Editing a minibinder against a SUKH-3 immunity protein

The target was the SUKH-3 immunity protein of a toxin-antitoxin system from Actinomycetes.

Target sequence: MAENDADALKLLHELDDPEWIEWPRGYDPRKTGRLFADLLARLNVAFESLCVSEQDVQDSSEYGRITIPDKATIAGTRIVVCVSKFGSLALICADNPRAYLGTEEAQQEGVLDATDLATTRAALTGLGYVVIPEELIENEYEGQTLLRTPGQRVSWWDRYFGER

Starting binder sequence: SKEEEEVLENMIKVIEKLAEKHPEFEALLRLLEELGDDIQSKINLIKAYFYELSAEEIEEILEKYGDEMNPFFKNFLEAVLEYKKENQ

The two are predicted to dock like this:
Amino acid sequence: MAENDADALKLLHELDDPEWIEWPRGYDPRKTGRLFADLLARLNVAFESLCVSEQDVQDSSEYGRITIPDKATIAGTRIVVCVSKFGSLALICADNPRAYLGTEEAQQEGVLDATDLATTRAALTGLGYVVIPEELIENEYEGQTLLRTPGQRVSWWDRYFGER
Amino acid sequence: SKEEEEVLENMIKVIEKLAEKHPEFEALLRLLEELGDDIQSKINLIKAYFYELSAEEIEEILEKYGDEMNPFFKNFLEAVLEYKKENQ
Repeated sequence: MAENDADALKLLHELDDPEWIEWPRGYDPRKTGRLFADLLARLNVAFESLCVSEQDVQDSSEYGRITIPDKATIAGTRIVVCVSKFGSLALICADNPRAYLGTEEAQQEGVLDATDLATTRAALTGLGYVVIPEELIENEYEGQTLLRTPGQRVSWWDRYFGER
Repeated sequence: SKEEEEVLENMIKVIEKLAEKHPEFEALLRLLEELGDDIQSKINLIKAYFYELSAEEIEEILEKYGDEMNPFFKNFLEAVLEYKKENQ
């Protein structure tokens, strides 16, 4: 439940450690992977369809993604769940990450049904993931971690889901 | 492993019996078939499905089918039941 943007932003700052760029201090990929596998299974049950997963992404702060296929969604557009190596952070994205200005726009455009969003969020929160609004993750990065060549605009997306 | 395969076979047999009276389990059986040879994914799927059932449903399943379950499956359901009762 990161429904308050101020609380969510506070969490993003709290997770930000300049000494741990690609993954967090104490990162346990087996624990992260088991939770991800549980998420995949829960989504398969909820949508009555086999979702597609990509996990253990090299050189990225993103751990992996689960795609709920278009045939299983009410709107007929796939849903992509992105999971970070950091803080059990997750994003719910219609079609592709960054295709829309968050789930509100996706719903207004008719590509994300509110029921499917609620189902996906419940699966994530039931496993302890923290769902961050996609529009918030796109805000300018305000921390001290050096992520790119100086002068380039960097977002919180780049911090927690970006390639390294 | 061979042990995991035997556990999975038993779980599926029990689920097939459940589906005879409870059609909602037919969706689970379909997904299990779609997973093919992926034993671990099938076990994960079964656990996710049963984890979502109510304490009352789990109690009924254990009462009616517990003697047909291997120890792994039975212990799993009993653990889920205990968790749900503690969090009611």

All structures and effects described here were computed, not measured by experiment.

Step 1 made two edits, L31V and N44G. The pair was predicted to bind the target far less tightly than the starting design, which remained the reference. In the binder's second helix, Leu31 had rested against the target loop of Glu48, Ser49 and Leu50, while Asn44 in the third helix had only grazed target Ala37 and Ala41. The variant could not be placed reliably on the target. A shorter side chain at 31 or a helix-loosening glycine at 44 could have been responsible, and this step did not separate them.

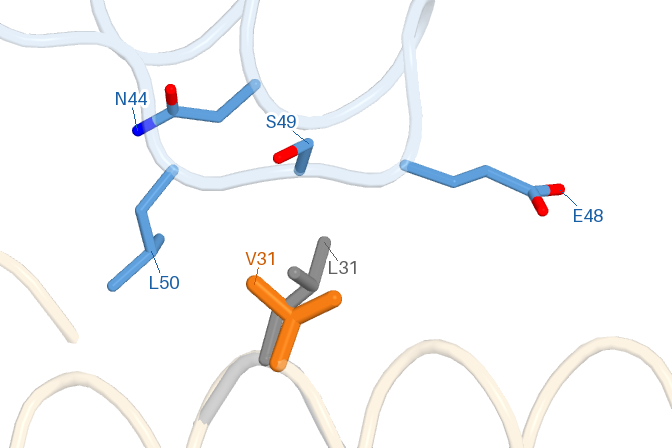
L31V laid onto the earlier pose, with the old side chain in gray, the new one in orange and target Asn44, Glu48, Ser49 and Leu50 in blue. Each close-up shows one of several predicted models, with close polar atoms joined by dashes; some don't hold up in repeat predictions, and the text doesn't count them.

Step 2 tried A27R. Once it was in place, the binder was expected to hold the target more loosely, and the edit was dropped. Ala27, in the binder's second helix, had lightly touched target Glu48. An arginine could in principle pair with that acid, but the model settled on no dependable arrangement, so contacts did not explain the loss.

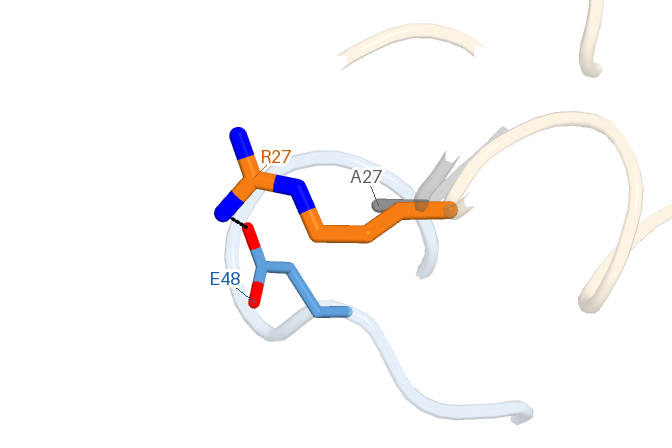
A27R beside target Glu48.

Step 3 tried E16Q. The binder with this edit roughly matched the reference in predicted binding, and the edit was not kept. Neither glutamate nor glutamine at this site in the first helix made lasting contact with the target, which probably explained why removing the charge mattered so little.

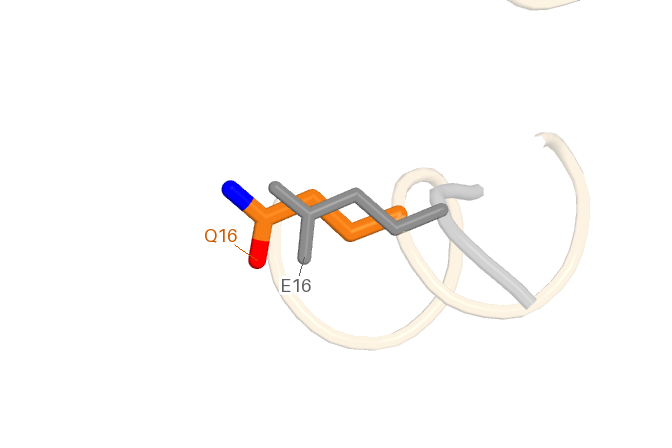
E16Q, with no target residue near enough to be drawn.

Step 4 tried L31V by itself. In its presence, modelled binding appeared greatly diminished, and the reference stood. The binder again lacked a reliable pose, so the valine was enough to cause a large loss without N44G. Valine is hydrophobic but shorter than leucine and less comfortable in a helix, and it probably could not reach across target Glu48, Ser49 and Leu50.

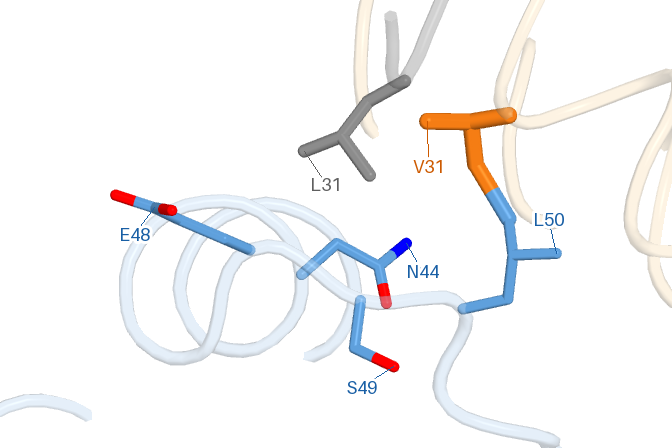
L31V with target Asn44, Glu48, Ser49 and Leu50.

Step 5 combined F25Y and K74R. Given both, the binder was predicted to bind the target better, and it became the reference. Neither position 25 in the second helix nor position 74 in the fifth held a steady target contact, before or after. The contacts therefore left the gain unexplained, and neither edit could be credited alone.

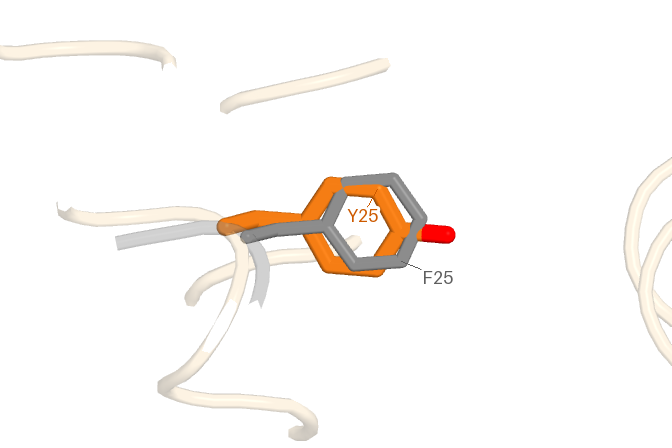
F25Y, with no target residue close enough to show.

Step 6 tried Y65E. This variant was computed to bind about as tightly as the reference and was not carried forward. Position 65, in the binder's fourth helix, had no stable contact with the target as either residue. Binder Ala48 lost its packing against target Arg42, apparently at little cost.

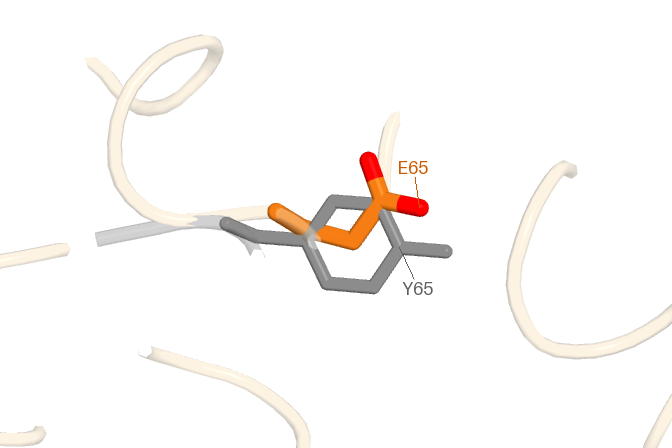
Y65E, with no target residue within drawing range.

Step 7 applied A27R to the reference carrying Tyr25 and Arg74. Once the edit was made, predicted binding was looser, and it was set aside. Where alanine had only brushed target Glu48, arginine packed against it and formed a salt bridge. Binder Arg30, however, lost its hydrogen bond to the backbone of that same glutamate. The two arginines, about one helical turn apart, may have competed for one partner.

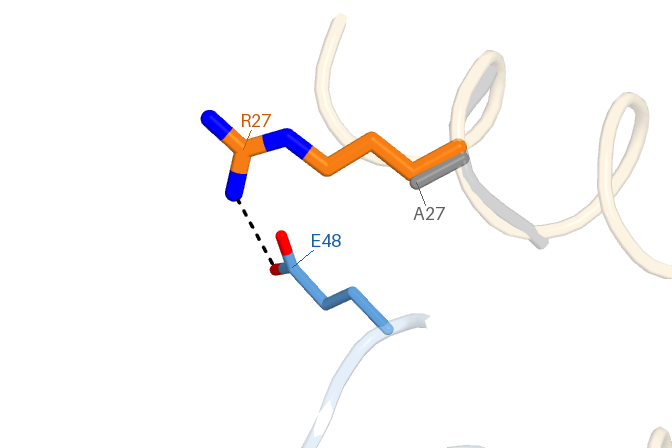
A27R and target Glu48.

Step 8 tried E34Q. The binder with this edit underperformed the reference in the prediction, so Glu34 stayed. Both side chains, in the binder's second helix, lay against target Leu50, but with glutamine the hydrogen bond from binder Arg30 to the target Glu48 backbone disappeared. The negative charge may have helped orient Arg30 from one turn away.

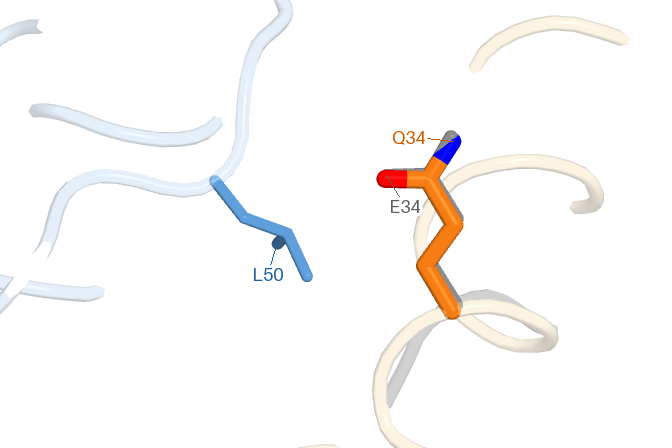
E34Q next to target Leu50.

Step 9 combined A27V and L45Q. In their presence, computed binding appeared much weaker, and neither was kept. Binder Ala27 had only skimmed target Glu48, whereas Leu45, in the third helix, had packed against Asn44 and Val45 on a target helix. No trustworthy pose emerged. Putting a polar amide into that largely hydrophobic contact was a plausible cause, though the valine could also have contributed.

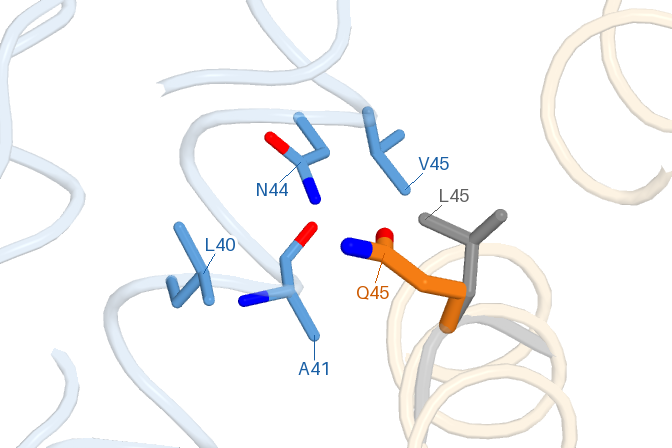
L45Q laid onto the earlier pose, with target Leu40, Ala41, Asn44 and Val45.

Step 10 tried R30N. Given this edit, the binder was expected to bind far worse, and the reference was unchanged. Arg30 had reached from the binder's second helix to hydrogen-bond with the backbone of target Glu48, and the variant had no convincing placement. Asparagine can also donate hydrogen bonds, but it is uncharged and was probably too short to span the gap.

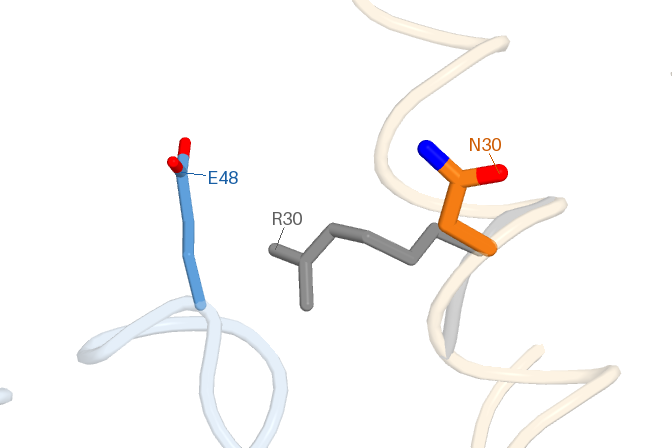
R30N laid onto the earlier pose, near target Glu48.

Step 11 combined E34D and A48S. Taken together, they were predicted to leave the binder far less tightly bound, and both were discarded. Binder Glu34 had leaned on target Leu50, and Ala48 in the third helix had sat against target Ala41 and Arg42. The variant could not be positioned with confidence. Aspartate shortened one side chain and serine added a hydroxyl to a close contact. Both also favor helices less than the residues they replaced, so either might have done the damage.

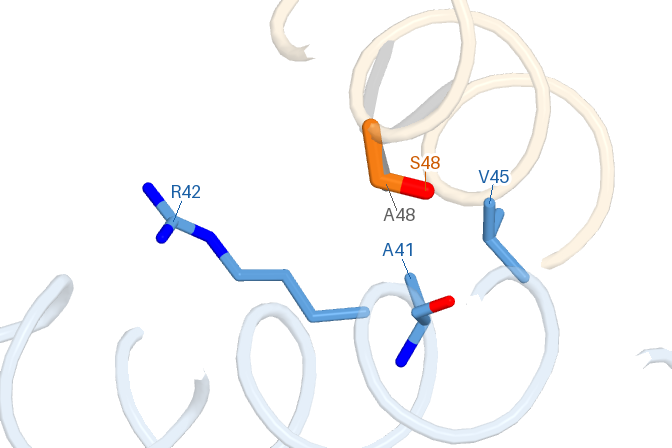
A48S laid onto the earlier pose, with target Ala41, Arg42 and Val45.

Step 12 combined L35F and A48Y. Once both were in place, the binder was modelled to bind much more loosely, and the reference held. Leu35 in the binder's second helix had packed against target Leu50, and binder Ala48 had fitted close to target Ala41. With aromatic rings at both sites, no reliable pose was found. Crowding seemed likely, especially where tyrosine replaced alanine, but the edits were not tested apart.

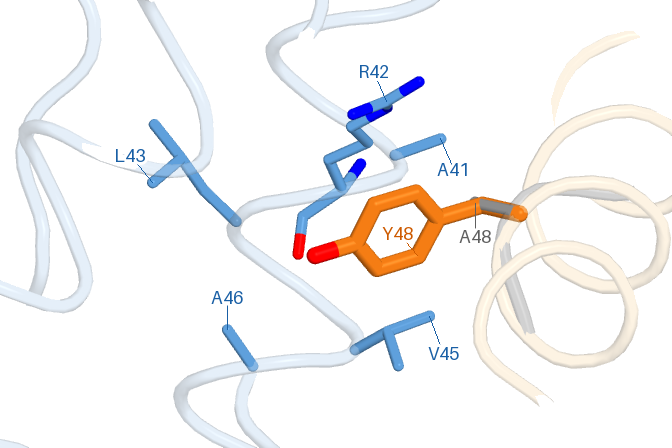
A48Y laid onto the earlier pose, with target Ala41, Arg42, Leu43, Val45 and Ala46.

Step 13 tried E52S. The binder with this edit was predicted to outbind the reference by a wide margin, and it became the new reference. Glu52, in the binder's third helix, had formed a salt bridge with target Arg42. Serine instead packed against target Asp38 and Arg42 and hydrogen-bonded to Arg42, both through its side chain and by a backbone bond.

The pose also shifted. Binder Leu28 gained contact with target Val45, and binder Arg30 exchanged its hydrogen bond to the target Glu48 backbone for packing and a salt bridge with that residue. Binder Glu34 and Leu35 left target Leu50. The small serine may have let the helices settle into a better fit that outweighed the lost contacts.

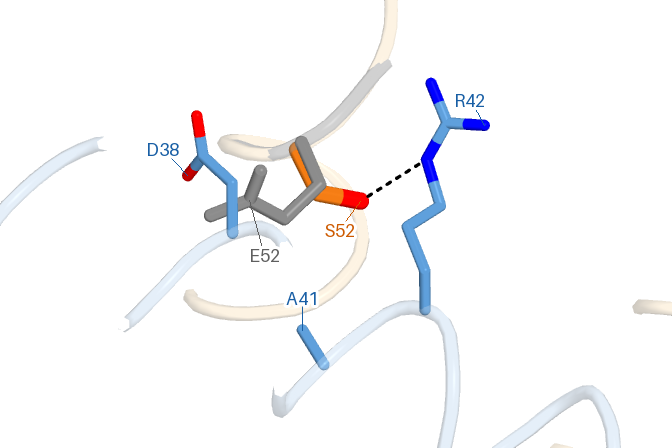
E52S with the old binder laid onto the new pose, beside target Asp38, Ala41 and Arg42.

Step 14 tried Y51L. In its presence, predicted binding appeared diminished, so Tyr51 was retained. Both residues, in the binder's third helix, packed against target Arg34, but with the edit binder Leu45 lost contact with target Leu50. A flat aromatic ring may have offered the arginine a better surface than leucine could.

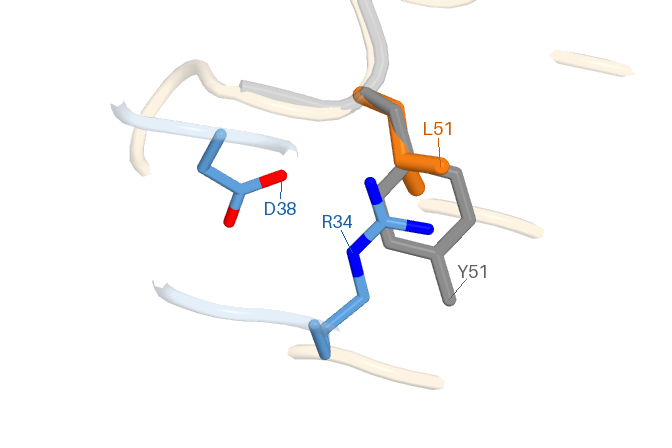
Y51L with target Arg34 and Asp38.

Step 15 tried L31N. Given this edit, the binder was expected to bind much worse, and it was rejected. In the shifted pose, binder Leu31 had touched target Asn44, Val45, Glu48, Ser49 and Leu50, where helix meets loop. Asparagine left no credible pose. Together with the valine result, this suggested that the site needed both the reach and the nonpolar surface of leucine.

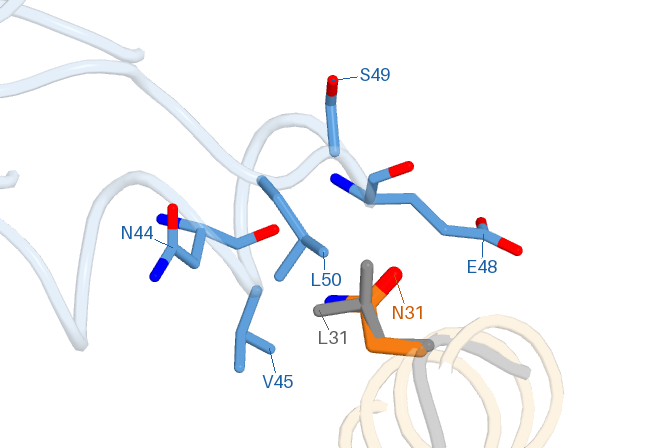
L31N laid onto the earlier pose, among target Asn44, Val45, Glu48, Ser49 and Leu50.

Step 16 tried L28Y. Taken alone, the edit was computed to make binding far less tight, and the reference stayed. Leu28, in the binder's second helix, had rested on target Val45, and the tyrosine variant could not be placed dependably. The larger, rigid ring with its polar tip probably did not fit that hydrophobic contact.

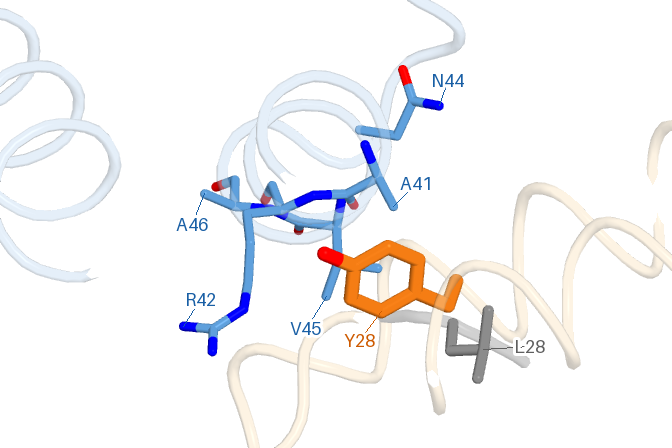
L28Y laid onto the earlier pose, with target Ala41, Arg42, Asn44, Val45 and Ala46.

Step 17 applied A27R to the reference carrying Ser52. Once it was in place, the binder was predicted to bind more tightly, and this variant became the reference. Alanine had packed against target Glu48 alone, while arginine also reached target Val45. Binder Leu45 lost its contact with target Leu50, but binder Arg30 kept its salt bridge to target Glu48. The same edit had lowered predicted binding twice before, so the shifted pose had probably made room for the long side chain to pack without displacing Arg30.

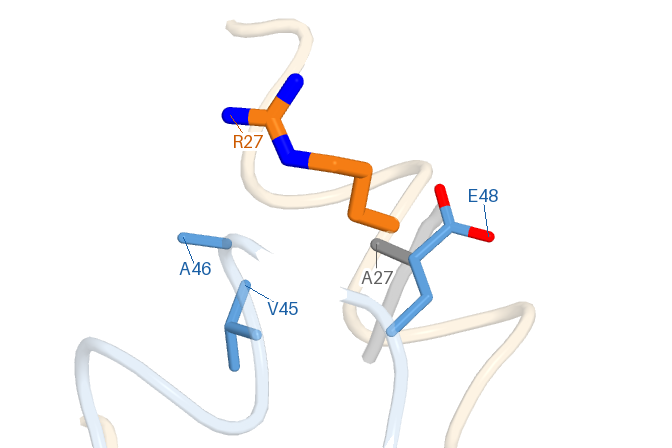
A27R with target Val45, Ala46 and Glu48.

Step 18 combined L45T and L53Q. The binder with both fell far short of the reference in predicted binding, and neither was kept. Binder Leu45 had only grazed target Asn44 and Leu50, and threonine made similarly faint contact with target Ala41, Asn44 and Val45. Leu53, in a binder loop, had brushed target Arg42, whereas glutamine held no steady contact.

The pose moved as well. Binder Arg27 traded its packing on target Val45 and Glu48 for a salt bridge to Glu48, and binder Leu28 came off Val45. Binder Leu35 and Ala48 gained contact with target Leu50 and Ala41, respectively. The two replaced leucines may have supported the pose despite touching the target so lightly, though their separate roles were unresolved.

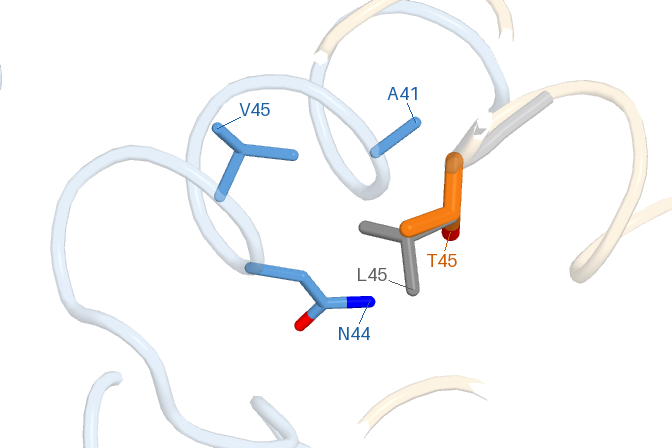
L45T with the old binder laid onto the new pose, near target Ala41, Asn44 and Val45.

The best design was the reference from step 17. It carried F25Y, A27R, E52S and K74R and was predicted to bind far better than the starting design.

Final binder sequence: SKEEEEVLENMIKVIEKLAEKHPEYERLLRLLEELGDDIQSKINLIKAYFYSLSAEEIEEILEKYGDEMNPFFRNFLEAVLEYKKENQ

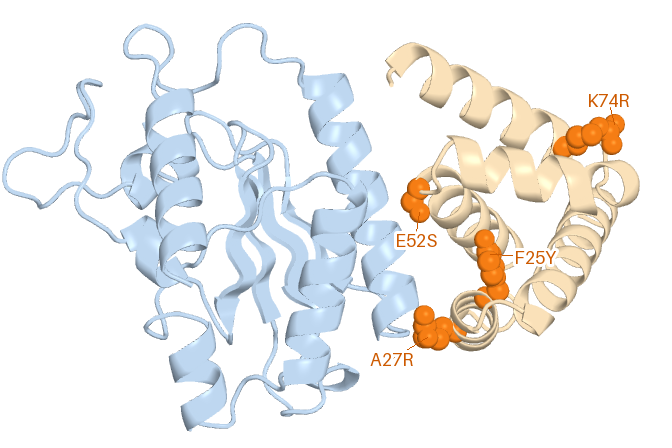
The whole final complex, with the target in pale blue, the binder in pale orange and the side chains that differ from the start as orange spheres.

Against this target, the predictions favored a binder whose second and third helices covered target Val45 and the loop from Glu48 to Leu50. On the binder, that meant leucines at 28 and 31, Tyr49 against target Val45, and a long, positive Arg30 for target Glu48. Arginine at 27 helped only in the pose that came with Ser52. Further along the target helix, they favored a small hydrogen-bonding serine at binder position 52 against target Asp38 and Arg42, and an aromatic residue at 51 against target Arg34. In the final model, binder Tyr83 also lay against target Arg34, and binder Glu57 and Lys84 formed salt bridges with target Arg42 and Asp38, respectively, although these three positions and Tyr49 were never edited. Binder Tyr25 and Arg74 were favored as a pair, without steady target contact.

The predictions disfavored shorter or polar residues at binder position 31, a bulky ring at 28, a short neutral residue at 30 and, in the earlier pose, loss of the charge at 34. They also disfavored every paired edit that made Leu45 polar or enlarged Ala48. An added salt bridge was no assurance of better predicted binding, particularly when it came at the expense of packing or of a neighbor's hydrogen bond.